The site on this IS110 family transposase from Gammaproteobacteria poses a mixed chemical problem. A binder must satisfy the backbone hydrogen-bonding groups along an exposed strand, cover nonpolar patches on the neighboring helices, and accommodate the arginines and lysines scattered around them. The starting design is a 73-residue minibinder with two helices and three strands. All structures and binding outcomes here come from computation, and none has been measured.

Target sequence: MSKRKFRSTALQDVDWTNVREKLKNQPVVVAVDVAKIDFYATLMTPDRQMHVILRWKHPLQTRALVETLQAQLAGMNFVVVMEPTGTYGDPLLDLLHQARIPVYRAAPNRTNKAAELYDGVPSMHDAKACYVIGRLHRKITPSAGSSRRHSNAS

Starting binder: SREKLERNMNLANEIFRFFVERGLRVLIEIEPVGEAEDEEDREYVLYIYLDGLRFSLEEAKAIMERVKELEAQ

Computed backbone of the complex, before any changes:
């Protein structure tokens, strides 16, 4: 993205009618460049064409960013891609969760044979799954409302 | 293929919403696999992080289905 062909547009200045027309019914990826204050995002389609590069001041404008995506891309299939770097992206991530907008990260640039071997260890798979299920079970059956145990033994 | 990736992303998005709705922190990780030269032939693997724990797409789907079964009882 270092070439001069594309310039960023401030969030409040984007011509969303024109952008939506270019996006049409295609799936959209919102690729976020996480930084300390000056955030950038590119809206891309599967042909890898970038239709707009938008910028905003984080965290001051971060809620406005998420609300704008919800409003302007309503009814479209879109996801956000970001690399969580330190804690700077956390306010954006929290707002995306609240909005139920799927958040993706690209795998770090590694050839990772160790990860494949680790994922092949069944005992570790079972432990992780049990932890998640146990945590959700406690939320489903709050102690104040009911201590009801499921009758199915597993 | 592009169709397989779309189906897998649709499933990942469903899983994401399912667990976020239930209060978990969720991230979807996408990783290219192999050294395909054509972008149309490139394969991708998806992983789901649930509260920081990494699962394959199939594992996360199985957990979601098991939770649905427990909720239905």
């Amino acid at each position: 993205m270092s070439k001069r062909k594309f310039r960023s547009t401030a969030l409040q200045d984007v011509d969303w009618t024109n952008v939506r027309e270019k996006l049409k019914n295609q799936p959209v990826v919102v690729a976020v460049d996480v930084a300390k204050i000056d955030f950038y995002a590119t809206l891309m389609t599967p042909d890898r064409q970038m239709h707009v590069i938008l910028r905003w001041k984080h965290p001051l404008q971060t809620r406005a960013l998420v609300e704008t995506l919800q409003a302007q891309l309503a009814g479209m299939n879109f996801v956000v891609v970001m690399e969580p770097t330190g804690t700077y992206g956390d306010p954006l991530l929290d707002l995306l969760h609240q909005a139920r907008i799927p958040v993706y990260r690209a795998a770090p640039n590694r050839t990772n044979k160790a990860a494949e071997l680790y994922d092949g260890v069944p005992s570790m798979h079972d432990a992780k799954a049990c932890y998640v299920i146990g945590r959700l079970h406690r939320k489903i059956t709050p102690s104040a409302g009911s201590s009801r145990r499921h009758s199915n033994a597993s | 293929s592009r169709e397989k990736l779309e189906r897998n992303m649709n499933l990942a998005n469903e899983i994401f919403r399912f667990f976020v709705e239930r209060g978990l922190r969720v991230l979807i990780e996408i990783e290219p696999v192999g050294e395909a030269e054509d972008e149309e032939d490139r394969e991708y693997v998806l992983y789901i992080y649930l509260d920081g724990l990494r699962f394959s797409l199939e594992e996360a789907k199985a957990i979601m289905e098991r939770v649905k079964e427990l909720e239905a009882q």

In the starting model, the binder's first strand pairs with the target strand running from Val103 toward Ala107. Its first helix lies over target His97 and Arg100 through Tyr104, while its other strands and second helix meet the target helix bearing Lys128 through Leu136. Every mutation is in the binder, and each mutant is built from and compared with the incumbent, the best design up to that point.

The first mutation is isoleucine 28 to valine, in the first strand, where the backbone pairs with target Val103 and Arg105 and the side chain rests against Tyr104. The mutant's predicted affinity increases, and it becomes the incumbent. Valine keeps these contacts, and binder Arg17 now reaches target Pro102. A smaller side chain that still favors strand geometry may let the binder settle more closely.

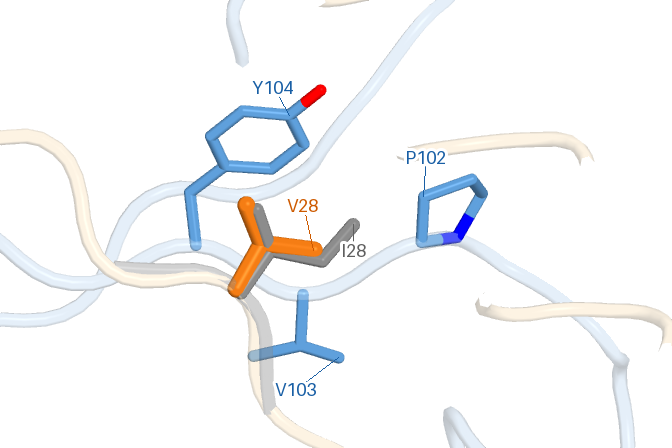
Isoleucine 28 to valine beside target Pro102, Val103 and Tyr104, with the old side chain gray, the new one orange and target residues blue. Dashes in these pictures mark polar contacts in a single prediction; the discussion ignores those that don't recur across predictions.

The next mutant combines asparagine 13 to valine, phenylalanine 19 to histidine, tyrosine 49 to leucine and arginine 66 to leucine. Asn13 touches target Pro102 and hydrogen-bonds to Tyr104, Phe19 meets target Leu136, Tyr49 hydrogen-bonds to target Arg105, and Arg66 lies against target Ile133. In short, binding is likely much worse. No reliable placement emerges. Valine and leucine cannot make the original side-chain hydrogen bonds, but the responsible mutation cannot be singled out.

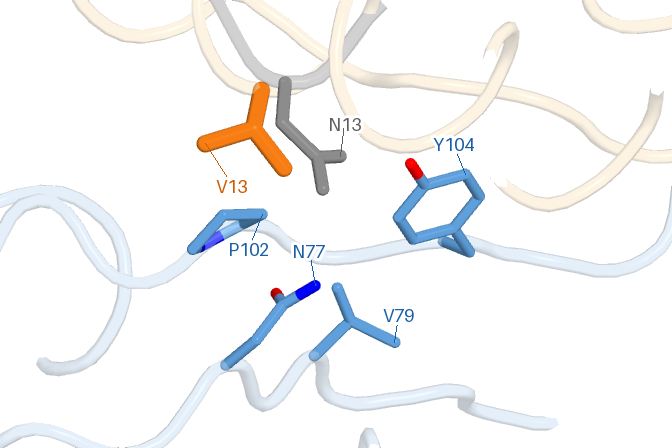
Asparagine 13 to valine, with target Asn77, Val79, Pro102 and Tyr104.

Tyrosine 49 to aspartate replaces the second-strand residue that hydrogen-bonds to target Arg105. With this swap, the binder is expected to bind about as well as the incumbent, which stays. Asp49 makes no persistent target contact, so the tyrosine's hydrogen bond appears dispensable.

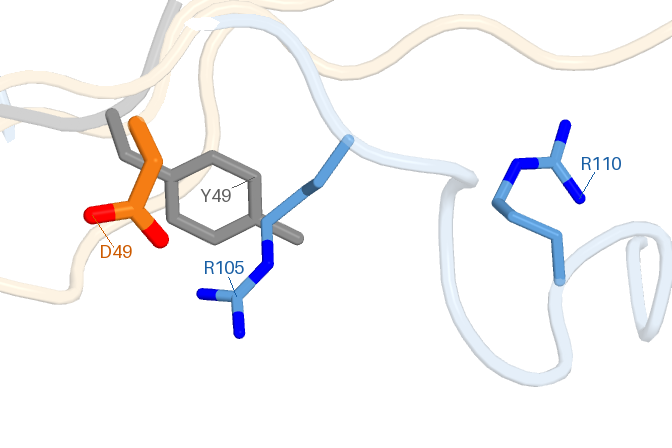
Tyrosine 49 to aspartate, with target Arg105 and Arg110.

Isoleucine 63 to leucine alters a second-helix residue resting on target Ala129 and Ile133. The mutation probably leaves the binder holding the target less tightly, and it is dropped. Leucine adds target Val132, and binder Arg22 and Asp51 gain hydrogen bonds, but binder Phe55 loses target Ala129 and binder Leu27 loses target Arg105. Moving the side chain's branch point may disturb the neighboring fit.

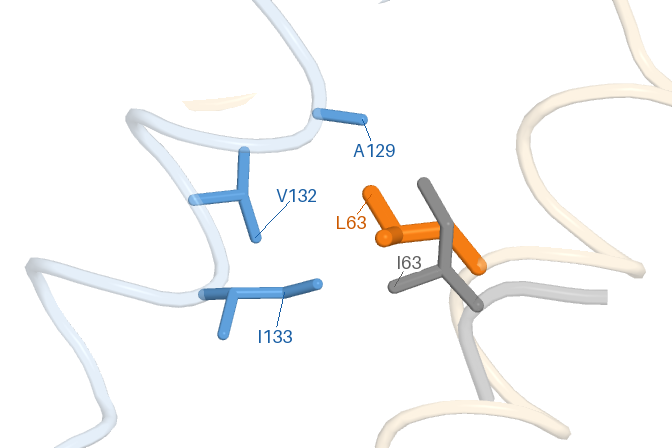
Isoleucine 63 to leucine, with target Ala129, Val132 and Ile133.

Asparagine 13 to alanine shortens the first-helix residue that touches target Pro102 and hydrogen-bonds to Tyr104. Relative to the incumbent, the predicted outcome is a large loss. The binder no longer docks convincingly. Because this mutation stands alone, the asparagine's amide and close fit probably anchor the helix, and their removal could also account for the earlier mutant carrying Val13.

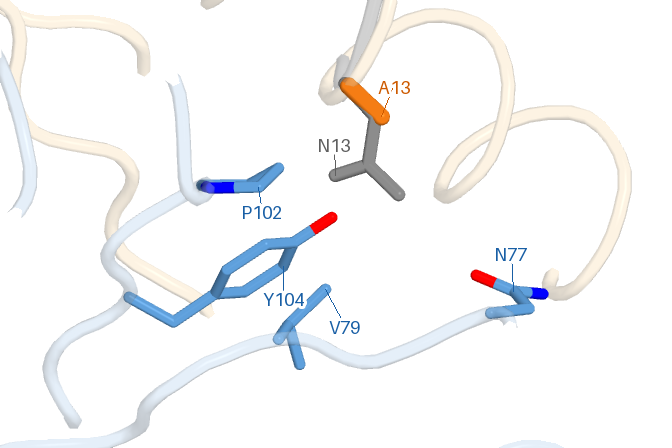
Asparagine 13 to alanine, overlaid on the earlier design's pose, with target Asn77, Val79, Pro102 and Tyr104.

Glutamate 21 to aspartate shortens a first-helix acid that only grazes target Arg100. Predicted affinity is maintained, and the mutation is not adopted. Asp21 forms a salt bridge with that arginine, but binder Val20 loses touch with it and binder Arg17 brings a like charge close. These effects may cancel.

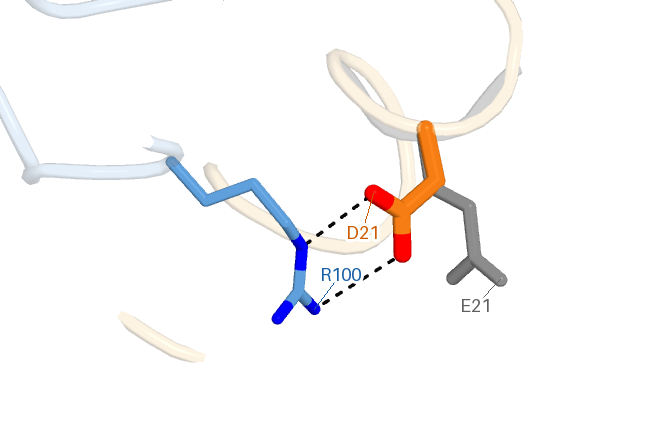
Glutamate 21 to aspartate, with target Arg100.

Alanine 12 to glycine, valine 28 to isoleucine, leucine 50 to isoleucine and glutamate 58 to alanine come together. Ala12 brushes target Tyr104, Val28 pairs with the target strand, Leu50 covers target Val132, and Glu58 has no lasting contact. The brief verdict is likely far weaker binding. The model finds no dependable arrangement. Glycine may loosen the first helix and Ile50 may fit poorly, though neither is tested alone.

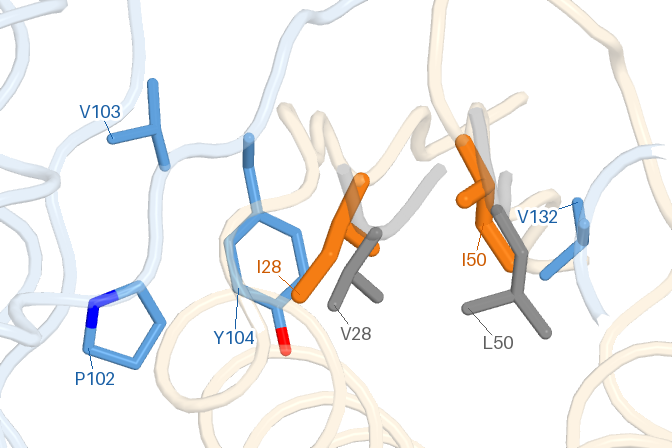
Valine 28 to isoleucine and leucine 50 to isoleucine, with target Pro102, Val103, Tyr104 and Val132.

Arginine 66 to isoleucine changes a second-helix residue lying against target Ile133. The substitution yields a binder predicted to match the incumbent, which is retained. Isoleucine keeps the contact, suggesting that the arginine contributes through its hydrocarbon portion more than its charge.

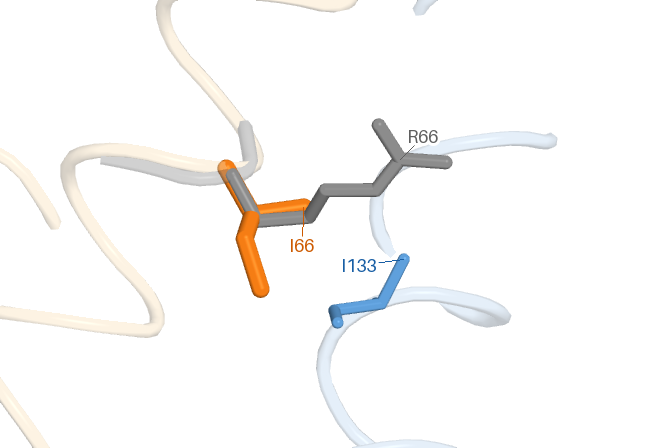
Arginine 66 to isoleucine, with target Ile133.

Isoleucine 30 to tryptophan enlarges a first-strand residue whose backbone pairs with target Arg105 and Ala107. This probably makes the binder's grip less tight, and the mutant is set aside. The pairing survives, and the indole reaches target Val81, Tyr104 and Ala106. The added contacts do not explain the decline, although accommodating so large a ring may cause strain.

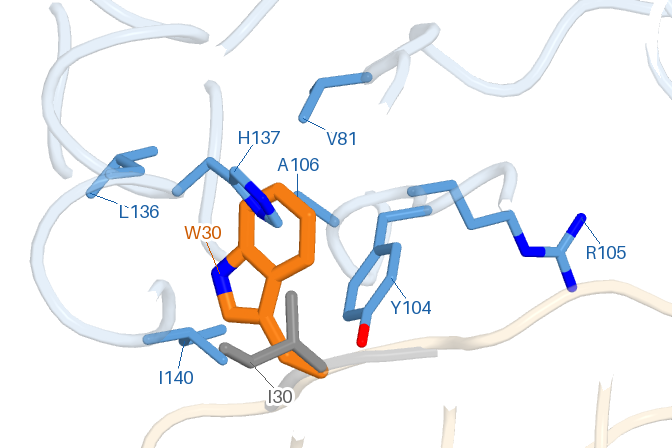
Isoleucine 30 to tryptophan, with the old binder overlaid on the new pose, near target Val81, Tyr104, Arg105, Ala106, Leu136, His137 and Ile140.

Another mutant joins glutamate 21 to aspartate, leucine 27 to methionine, tyrosine 49 to aspartate and arginine 66 to isoleucine. Glu21 skims target Arg100, first-strand Leu27 touches target Val103 and Arg105, Tyr49 hydrogen-bonds to that same Arg105, and Arg66 meets target Ile133. Against the incumbent, the computed outcome is a gain, and all four mutations are carried forward. Asp21 and Asp49 form salt bridges with target Arg100 and Arg105, respectively. Met27 and Ile66 preserve their predecessors' contacts, and binder Glu29 gains target Pro108. Flexible methionine may help Arg105 settle toward Asp49, but it is never tested alone, and the other three, individually neutral, may act jointly.

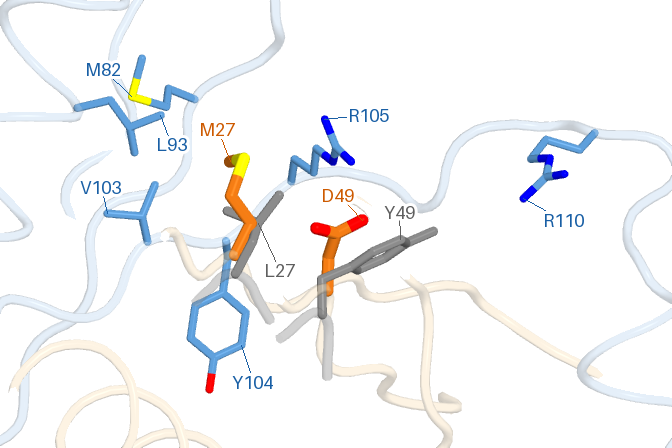
Leucine 27 to methionine and tyrosine 49 to aspartate, with target Met82, Leu93, Val103, Tyr104, Arg105 and Arg110.

Phenylalanine 16 to tyrosine adds a hydroxyl to the first-helix ring nestled among target His97, Ile101, Pro102 and Val103. The mutant's modelled affinity decreases, so phenylalanine stays. Tyrosine retains these neighbors and hydrogen-bonds to the backbone of target Ile101, while binder Glu29 loses target Pro108. The new bond may not repay the cost of taking a hydroxyl out of water.

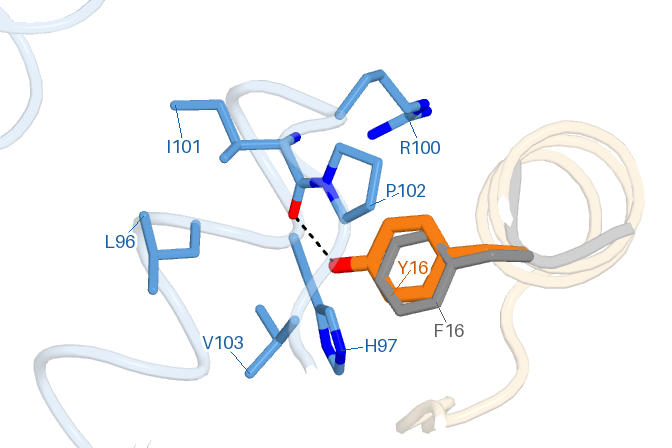
Phenylalanine 16 to tyrosine, with target Leu96, His97, Arg100, Ile101, Pro102 and Val103.

Asparagine 13 to tyrosine is combined with arginine 22 to glutamine, isoleucine 30 to tyrosine and glutamate 59 to asparagine. Asn13 hydrogen-bonds to target Tyr104, Arg22 brushes target Leu136 and Lys139, Ile30 pairs with the target strand, and Glu59 lacks a regular partner. Put briefly, much poorer binding is likely. No credible complex forms. Losing Asn13 and placing an aromatic ring at position 30 both echo earlier setbacks, but their shares cannot be separated.

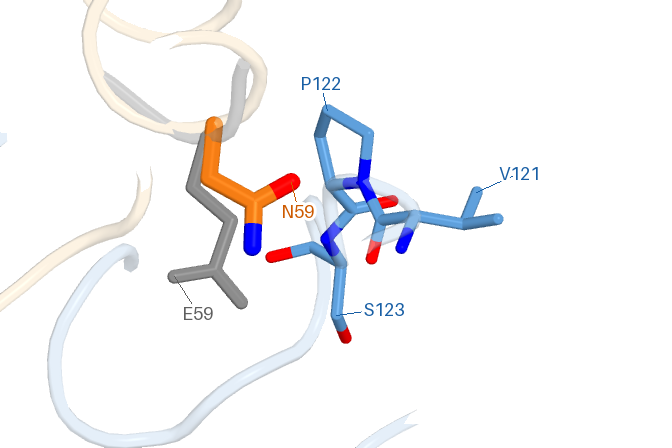
Glutamate 59 to asparagine, overlaid on the earlier design's pose, with target Val121, Pro122 and Ser123.

The following mutant carries aspartate 21 to tyrosine, tyrosine 47 to lysine, leucine 53 to glutamine and leucine 70 to glutamine. Asp21 bridges to target Arg100, Tyr47 has no consistent contact, Leu53 lies across target Lys128 and Tyr131, and Leu70 meets target His137. These swaps produce a binder predicted to be far weaker. The binder shifts, the salt bridge disappears, Gln53 keeps only Tyr131, and Gln70 makes glancing contacts. Binder Ile66 and Glu71 also lose target Ile133 and Ile140. Replacing leucines with polar residues plausibly loosens this flank, though no mutation is isolated.

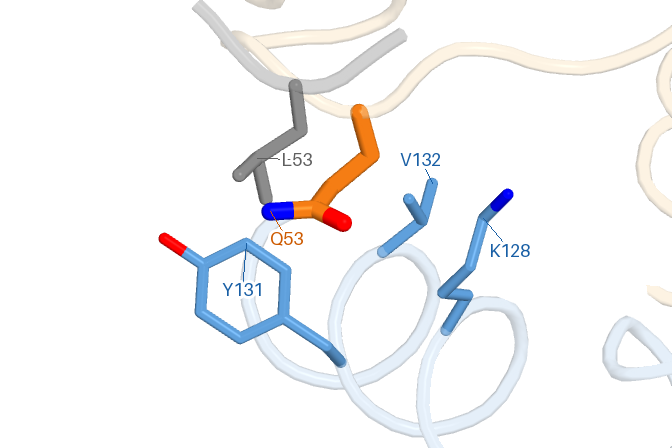
Leucine 53 to glutamine, with target Lys128, Tyr131 and Val132.

Glutamate 29 to aspartate shortens a first-strand residue that forms a salt bridge with target Arg105 and lies along Arg105, Ala107 and Pro108. The mutation probably loosens binding and is not kept. Only the salt bridge survives, and binder Ile30 loses its backbone hydrogen bond to target Ala107 while gaining contact with Tyr104 and Ala106. Glutamate's extra methylene appears to support both surface contact and strand pairing.

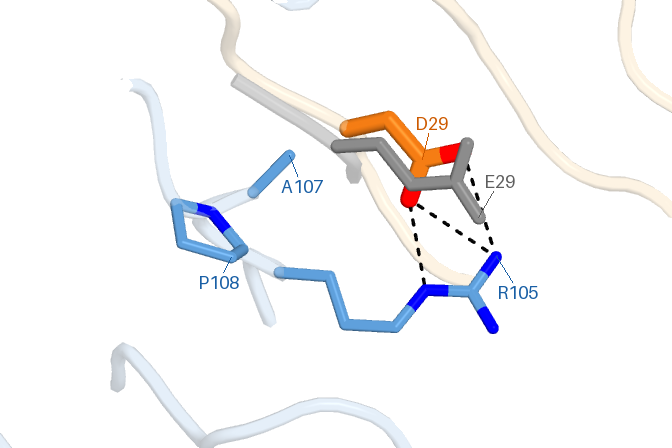
Glutamate 29 to aspartate, with target Arg105, Ala107 and Pro108.

Valine 28 to isoleucine returns with leucine 50 to alanine, alanine 62 to tyrosine and leucine 70 to glutamate. Val28 pairs with the target strand, Leu50 covers target Val132, Ala62 makes no sustained contact, and Leu70 touches target His137. The expected outcome against the incumbent is a heavy loss. The binder's position becomes uncertain. Ile28 docks in the starting design, so it is unlikely to be the sole cause. Reduced cover of Val132 or added bulk or charge on the second helix may contribute.

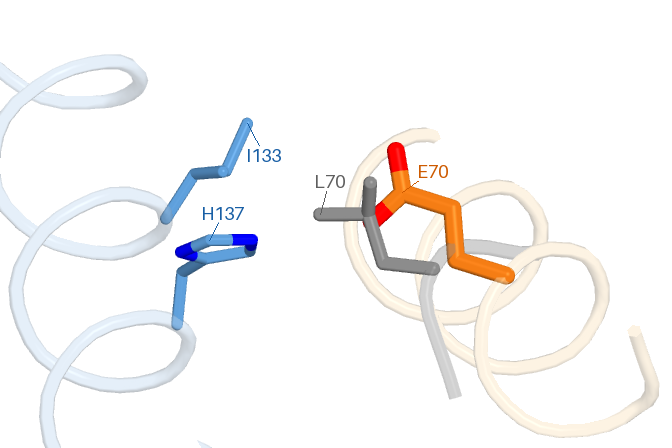
Leucine 70 to glutamate, overlaid on the earlier design's pose, with target Ile133 and His137.

Alanine 12 to serine accompanies phenylalanine 55 to tyrosine, leucine 70 to isoleucine and glutamate 71 to aspartate. Ala12 grazes target Tyr104, third-strand Phe55 contacts target Lys128, Ala129 and Val132, and Leu70 and Glu71 meet target His137 and Ile140, respectively. Predicted affinity falls sharply. No trustworthy binding mode remains. Each mutation looks conservative, but a buried hydroxyl at position 55 and poorer helix formers elsewhere could add up.

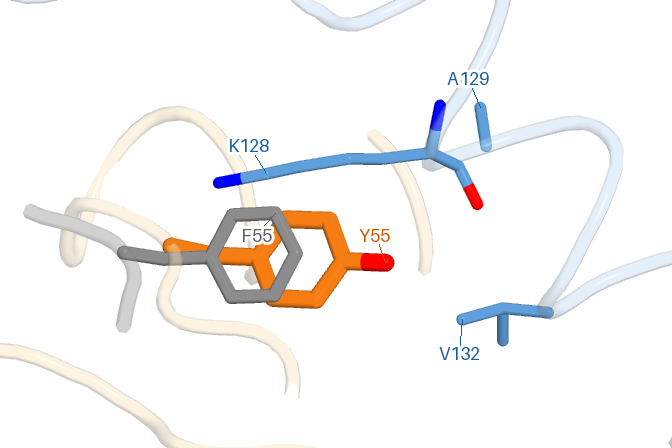
Phenylalanine 55 to tyrosine, with target Lys128, Ala129 and Val132.

Glutamate 58 to alanine removes a second-helix charge with no stable target partner. In sum, binding is likely unchanged, and the incumbent stands. Alanine is equally unengaged, although binder Ile30 gains target Tyr104 and binder Glu29 loses target Pro108. This mutation therefore probably does not explain the earlier decline of the mutant combining it with Gly12, Ile28 and Ile50.

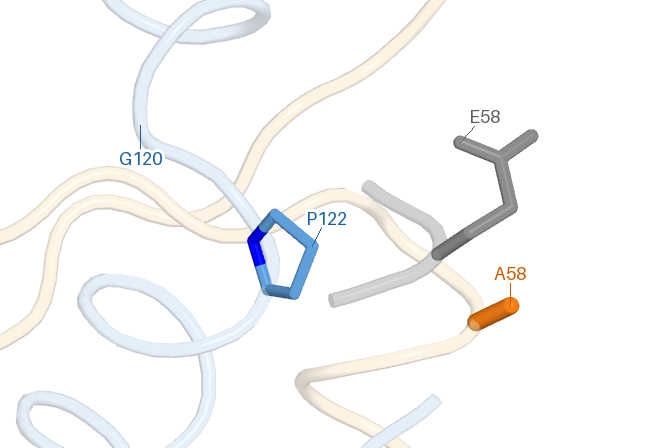
Glutamate 58 to alanine, with target Gly120 and Pro122.

Valine 26 to proline alters the loop entering the first strand, where the backbone hydrogen-bonds to target His97. With proline in place, the binder is predicted to be stronger, and it becomes the incumbent. The hydrogen bond persists, presumably through the carbonyl, since proline has no amide hydrogen. Binder Val20 regains target Arg100, while binder Leu70 loses target His137. Proline's ring may hold the loop in its bound shape.

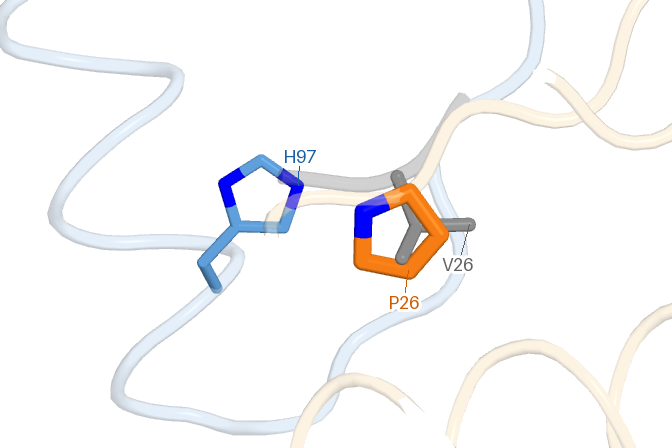
Valine 26 to proline, with target His97.

Glutamate 58 to serine revisits the second-helix position that lacks a steady partner. It probably leaves binding just as tight, and it is not adopted. Serine also stays clear of the target, while binder Leu70 picks up target Ile140. As with alanine, the position seems too peripheral to matter.

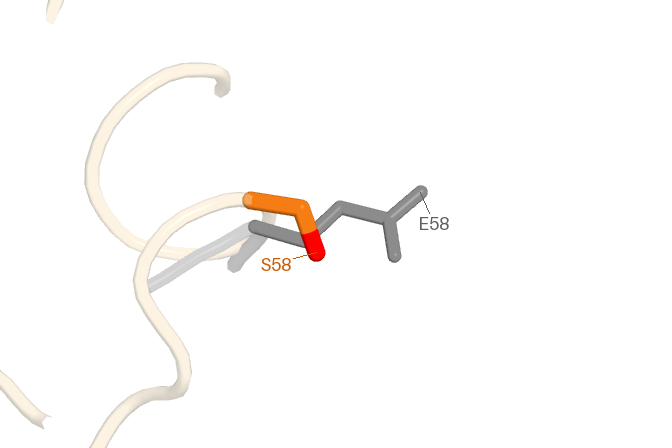
Glutamate 58 to serine, with no target residue near enough to be drawn.

The best design overall is the Pro26 mutant, which also carries Asp21, Met27, Val28, Asp49 and Ile66. It is predicted to bind far better than the starting design, and its interface is modelled with confidence.

Final binder: SREKLERNMNLANEIFRFFVDRGLRPMVEIEPVGEAEDEEDREYVLYIDLDGLRFSLEEAKAIMEIVKELEAQ

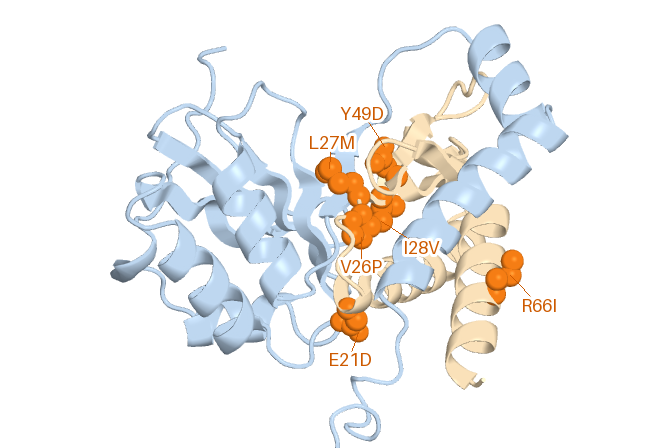
The final complex, with the target pale blue, the binder pale orange and side chains that differ from the start as orange spheres.

For this target, the predictions favor a binder strand paired with target Val103, Arg105 and Ala107. They prefer a rigid proline leading into it at position 26, a compact valine at 28, the longer acid glutamate at 29, and isoleucine over a large aromatic at 30. On the first helix, they favor asparagine at 13 to hydrogen-bond with target Tyr104, and an unsubstituted phenyl ring at 16 between target His97 and Val103. Methionine at 27 and aspartates at 21 and 49, the latter two facing target Arg100 and Arg105, are supported only as a group with isoleucine at 66.

Against the target helix, the predictions prefer isoleucine to leucine at 63. They also lean toward keeping nonpolar binder Leu50, Leu53, Phe55 and Leu70, although that evidence comes only from combined mutants. Position 58 tolerates small replacements, and 66 accepts either arginine or isoleucine. They disfavor replacing Asn13, shortening Glu29, and adding bulk or a hydroxyl at close-fitting positions, even when doing so creates new contacts.